Shaping a minibinder against a bacterial ferredoxin

The target is the ferredoxin subunit of a nitrite reductase or ring-hydroxylating dioxygenase from Actinomycetota: MTDTIPEPVTTPRGTRHVIDKLENFPYGDRRVVTIDGRSIGVLNVGGKFYALRNNCPHAGAPLCEGVVKGTMDDTPVHEYRYIRHNEFITCPWHGFEFELETGRSIVDPQKMRVRTYEVAVEDGDVVLYV

The starting design is a 65-residue minibinder: GLGPMTEAEYIQRVVDLSEEMNKMQEKHDAEVDRTGSPAAIARLVAMVERMQRRFRALYERFMNQ

This is the structural model for those sequences.
């Protein structure tokens, strides 16, 4: 199958942007791209790709420079457990935690969130839909 | 009260500003997607910069009280 680097294509999913070849985007790597004035981070977290708006709603910090980690669960038996490893990114300025998959914060998941975007691997390319 | 802003009050104001920013981002993203025009992109960028200044001002007020 021949890989083609097409011009941007608009679909119901948004416009398709090729970020890099998968072989050039190893585990733990990140890219920040600007598309029509929008700063978007693309992250390879253990082989799973996520894309989020890079403007943290808390003070506008560059969210995608933050630490990827899990969170602490407050159980009914009053024991805190580290859970959901690599499912959150923390704002580098104030430590607010956002789910990578949904962009929702732990603090107020209905009101405080960052926009997420679809990212996929297609024919050996990491592609972002905006 | 008349006292300094509490951490809980600060966080609530950040949440409120975040909700406003999300609504404005959705509106401007839609306009950029629809038109692709440099003017729409410039308005999006200006809105983000204005919101960043508001967040920064709120943060500085809380930290310097």
């Amino acid at each position: 199958m021949t890989d083609t680097i097409p011009e941007p294509v608009t679909t119901p999913r948004g416009t398709r942007h090729v970020i890099d070849k998968l072989e050039n985007f190893p585990y733990g790597d990140r890219r920040v791209v600007t598309i029509d004035g929008r700063s978007i981070g693309v992250l390879n977290v253990g082989g799973k790709f996520y894309a989020l708006r890079n403007n943290c709603p808390h003070a506008g910090a560059p969210l995608c420079e933050g630490v990827v980690k899990g969170t602490m669960d407050d159980t009914p038996v009053h024991e805190y457990r580290y859970i959901r490893h690599n499912e959150f990114i923390t704002c580098p300025w104030h430590g607010f935690e956002f789910e990578l998959e949904t962009g929702r914060s732990i603090v107020d998941p209905q009101k405080m969130r960052v926009r997420t975007y679809e990212v996929a691997v297609e024919d050996g390319d990491v592609v972002l839909y905006v | 009260g008349l006292g300094p802003m509490t951490e809980a009050e600060y966080i609530q104001r950040v949440v409120d500003l975040s909700e406003e920013m999300n609504k404005m981002q959705e509106k401007h993203d839609a306009e950029v997607d629809r038109t692709g025009s440099p003017a729409a992109i410039a308005r999006l960028v200006a809105m983000v910069e204005r919101m960043q200044r508001r967040f920064r001002a709120l943060y500085e007020r809380f930290m310097n009280q």

The site combines a charged patch around target Arg38, Arg53 and Arg115 with loops carrying Pro57, His58, Lys111, Met112 and Arg113. Two binder helices lie across it. On the first, Asp29 forms salt bridges with the patch's three arginines, while on the second, Phe55 rests against the target's Pro57 loop.

All structures and changes in binding here come from computation, not measurement. Each round mutates the baseline, the best design so far.

What happens with Ser18 to Asp and Val45 to Leu in the binder? Predicted affinity decreases sharply. Ser18, on the first helix, sits against target Pro57 and Met112, while Val45, on the second, only grazes target Gly37. The variant cannot be placed reliably. A charge between nonpolar neighbours may be costly, but either mutation could be responsible.

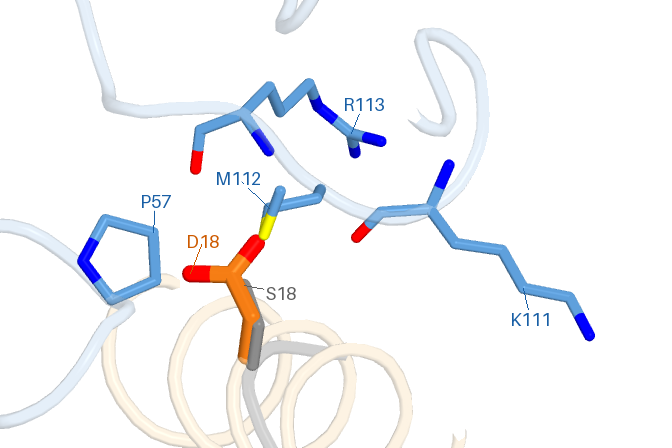
Ser18 to Asp, overlaid on the earlier pose, with the old side chain gray, the new one orange, and target Pro57, Lys111, Met112 and Arg113 blue. Each close-up shows one of several predicted models, with close polar atoms joined by dashes; the description keeps to bonds found in a majority of the models.

Does Val15 to Ile, on the first helix, make a difference? Predicted binding stays about level, so valine remains. Both side chains touch target Asp108 and Lys111, and isoleucine's extra reach to Met112 brings no evident benefit.

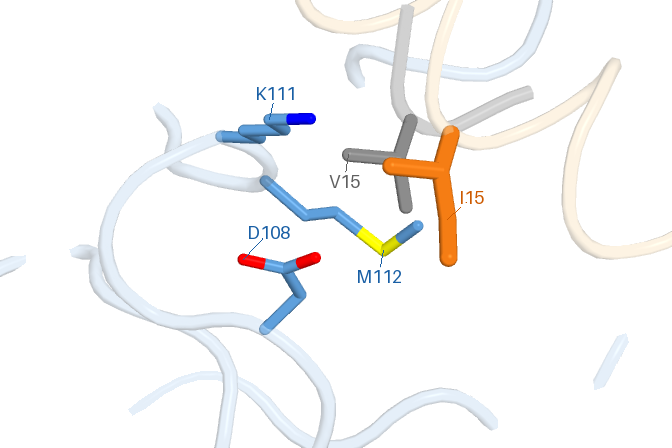
Val15 to Ile beside target Asp108, Lys111 and Met112.

How about shortening a nearby acid, Glu19 to Asp? This is predicted to improve binding and becomes the baseline. Aspartate keeps the contact with target Lys111 and adds a hydrogen bond between their backbones. Binder Ser18 also bonds to that lysine's backbone, and binder Asn22 settles against target Arg113. The shorter side chain may let the helix fit this loop more closely.

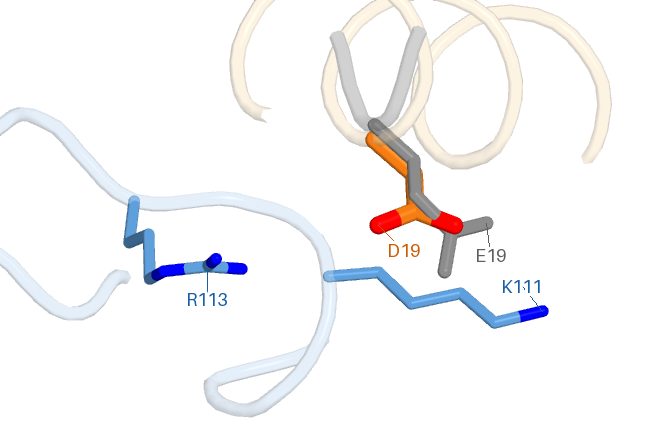
Glu19 to Asp with target Lys111 and Arg113.

What comes of pairing Glu20 to Ile with Gln52 to Met? The pair comes out far behind in the prediction. Glu20, on the first helix, has no lasting target contact, and Gln52, on the second, touches target Gly60. Both become nonpolar, but with no dependable model of the complex, the cause stays open.

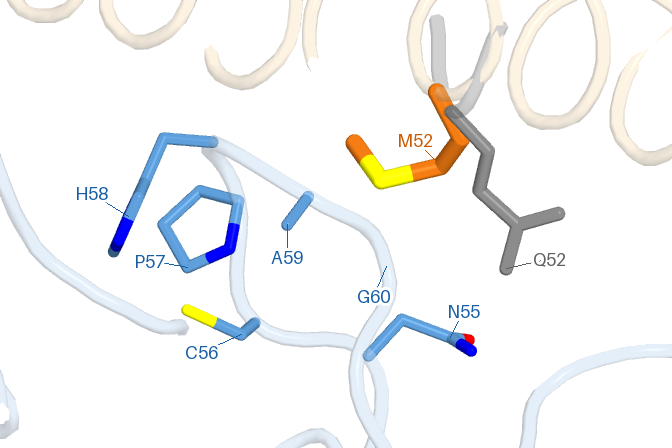
Gln52 to Met, overlaid on the earlier pose, near target Asn55 through Gly60.

What do two tryptophans do, Ser18 to Trp and Tyr59 to Trp? Predicted affinity increases, and both are carried forward. Trp18 keeps serine's contacts with target Pro57 and Met112, adds Asn55 and Phe98, and hydrogen bonds to the backbone of Arg113 instead of Lys111. On the second helix, position 59 shifts from target His94 to Trp93. Binder Asn22, Gln52 and Phe55 lose some packing. The broad ring at 18 plausibly covers nonpolar surface that serine cannot, though the gain belongs to the pair.

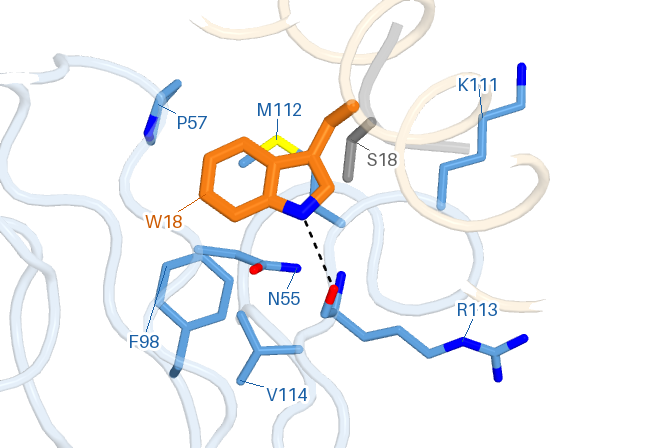
Ser18 to Trp among target Asn55, Pro57, Phe98, Met112 and Arg113.

How does Val32 to His fare, late in the first helix? It is predicted to impair binding severely. Valine leans on target Asp36, whereas the histidine variant finds no convincing position. A larger, more polar ring may fit poorly against that loop.

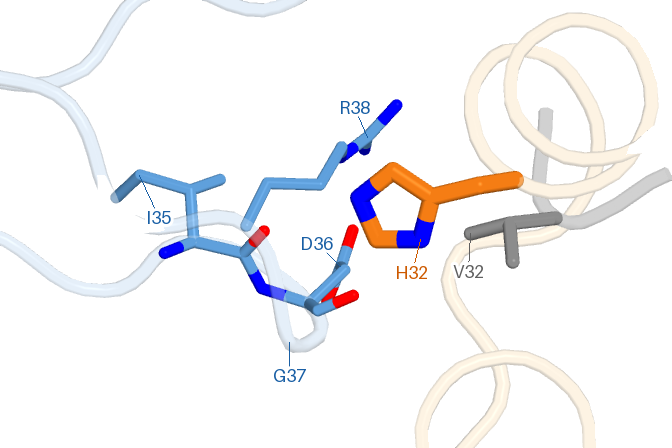
Val32 to His, overlaid on the earlier pose, by target Asp36, Gly37 and Arg38.

What if the first helix gains a positive charge, Gln25 to Arg? Predicted affinity falls steeply. In the baseline, glutamine lies against target Arg53 and hydrogen bonds to Asn55. The variant's placement is uncertain, but losing that bond and bringing like charges together could both contribute.

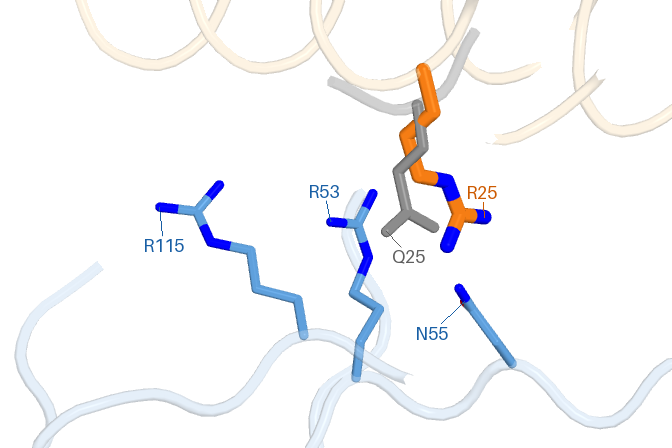
Gln25 to Arg, overlaid on the earlier pose, with target Arg53, Asn55 and Arg115.

And a negative charge, Gln25 to Asp? This also lands far behind in the prediction. Aspartate forms a salt bridge with target Arg53, and other binder residues gain contacts with target Gly37 and Arg38, but the Asn55 bond disappears. Since both charges fare badly, glutamine's length and neutral, hydrogen-bonding amide may matter more than charge pairing.

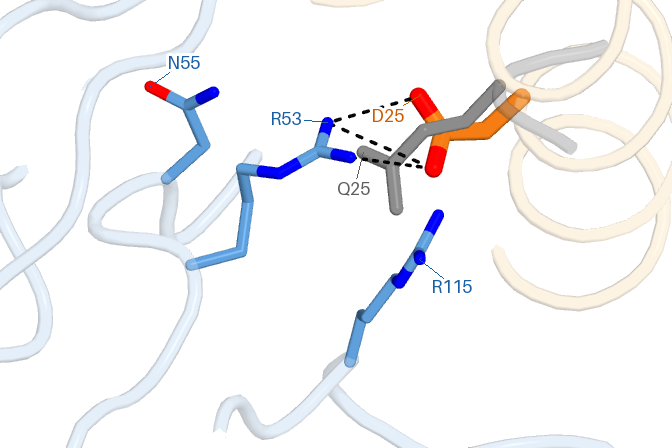
Gln25 to Asp with target Arg53, Asn55 and Arg115.

Where do Leu44 to Val and Gln52 to Phe, both on the second helix, leave the design? Its predicted binding is much weaker. Leu44 rests on target Arg38, while Gln52 now only brushes target Pro57 and Ala59. No trustworthy arrangement emerges to distinguish lost reach at 44 from added bulk at 52.

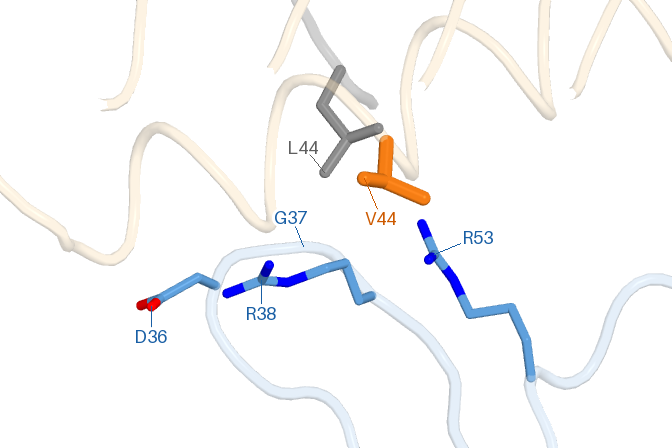
Leu44 to Val, overlaid on the earlier pose, near target Asp36, Arg38 and Arg53.

What follows from reverting Trp18 to Ser alongside Gln52 to Met? Predicted affinity decreases greatly, and the binder's position becomes unclear. The reversion removes the ring spanning target Pro57, Phe98 and Met112. However, methionine at the lightly engaged position 52 also appears in an earlier losing pair, so this round does not isolate the tryptophan's value.

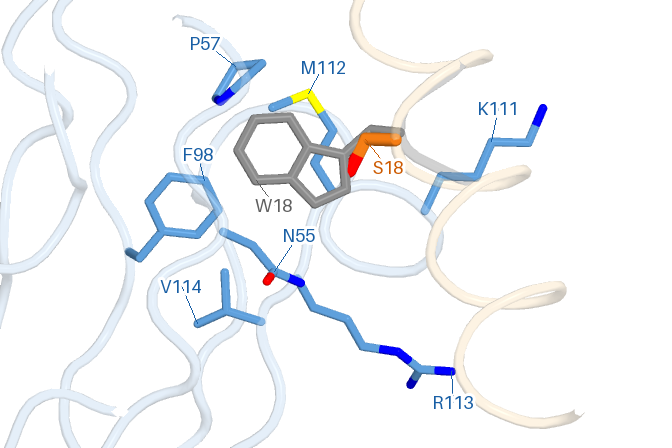
Trp18 to Ser, overlaid on the earlier pose, among target Pro57, Phe98 and Met112.

Does Val48 to Gln, on the second helix, change anything? It comes out ahead in the prediction and joins the baseline. Valine makes no consistent target contact, but glutamine hydrogen bonds to target Arg53 and the backbone of Gly37. Its longer side chain apparently brings an amide, which can both donate and accept hydrogen bonds, within reach of polar partners.

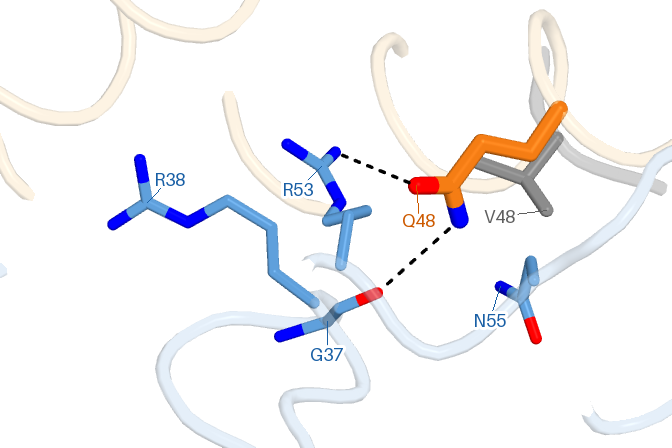
Val48 to Gln with target Gly37, Arg38, Arg53 and Asn55.

What about Met21 to Trp, midway along the first helix? Predicted affinity barely moves, and the baseline stands. Either residue lies on target Pro57. Binder Asn22 regains its packing against target Arg113, without apparent advantage.

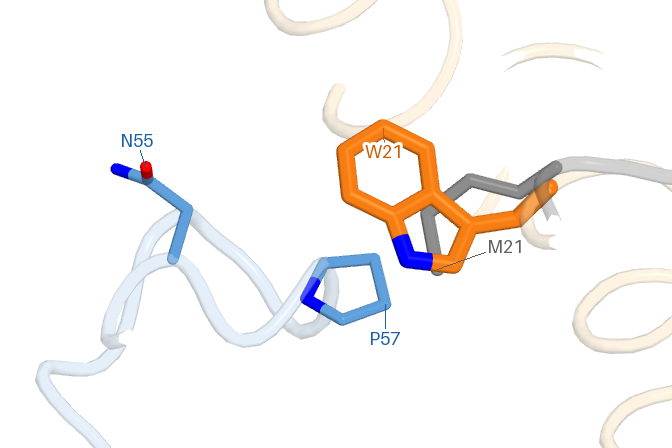
Met21 to Trp beside target Asn55 and Pro57.

How does a smaller aromatic, Met21 to Tyr, compare? It roughly ties with the baseline in the prediction, so methionine stays. Tyrosine also contacts target Pro57, suggesting that several large side chains cover this proline equally well.

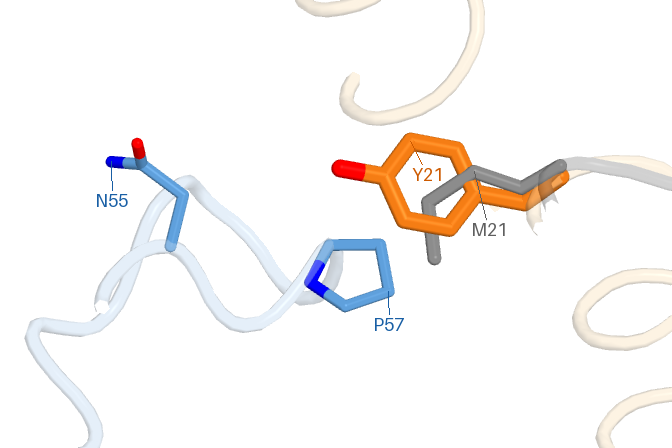
Met21 to Tyr beside target Asn55 and Pro57.

What is the effect of Leu44 to Trp? The mutation is predicted to impair binding heavily. Leucine fits against target Arg38, but with tryptophan the model settles on no clear complex. The ring may be too bulky for the space.

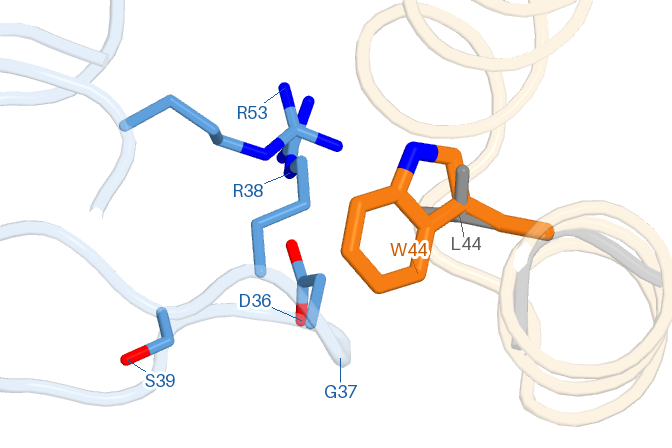
Leu44 to Trp, overlaid on the earlier pose, near target Gly37, Arg38, Ser39 and Arg53.

What if two side chains shrink, Asp33 to Ala and Leu44 to Gly? Predicted affinity drops a long way, with no reliable docking. Both original residues engage target Arg38, Asp33 through a salt bridge from the first helix and Leu44 through packing. Either loss could matter, as could glycine's tendency to loosen a helix.

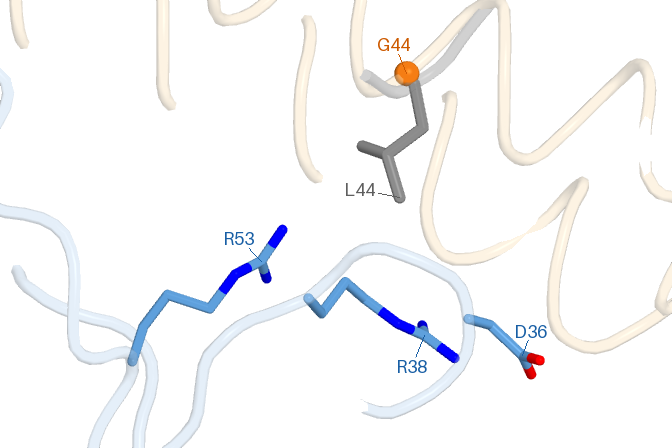
Leu44 to Gly, overlaid on the earlier pose, near target Asp36, Arg38 and Arg53.

How does the design respond to Gln48 to His? It falls far behind in the prediction. Glutamine links target Gly37 and Arg53, while the histidine variant has no well-defined placement. Histidine can hydrogen bond too, but its rigid ring probably cannot reproduce the amide's reach and geometry.

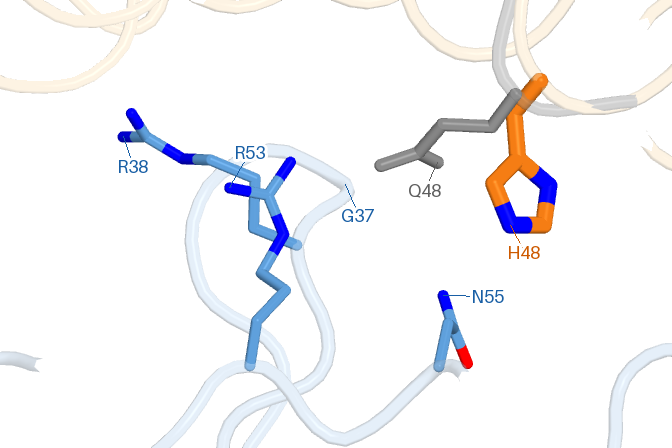
Gln48 to His, overlaid on the earlier pose, with target Gly37, Arg38 and Arg53.

The best design overall carries Ser18 to Trp, Glu19 to Asp, Val48 to Gln and Tyr59 to Trp. It is predicted to bind far better than the start, with a confidently modelled interface: GLGPMTEAEYIQRVVDLWDEMNKMQEKHDAEVDRTGSPAAIARLVAMQERMQRRFRALWERFMNQ

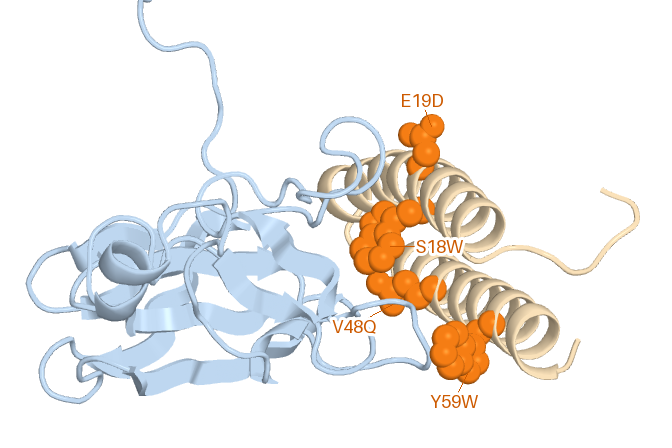
The final complex, with the target pale blue, the binder pale orange and the side chains that differ from the start as orange spheres.

The predictions favor a binder that engages both the target's loops and its arginine patch. At the loops, they favor a short acid at binder position 19, beside target Lys111, and tryptophans at 18 and 59, supported as a pair. In the final model, Trp18 covers target Cys56, Pro57, Phe98 and Met112, while Trp59 lies against target His94. Binder position 15 accepts valine or isoleucine, and 21 accepts methionine, tyrosine or tryptophan.

At the patch, the favored design keeps the salt bridges of binder Asp29 and Asp33, neutral glutamines at 25 and 48 beside target Arg53, and modest aliphatic side chains at Val32 and Leu44. The predictions argue against either charge at 25, even one that adds a salt bridge, against histidine at 32 or 48, and against tryptophan at 44. Aspartate at 18, smaller residues at 44 and hydrophobic replacements for Gln52 also look risky, though that evidence comes only from paired mutations.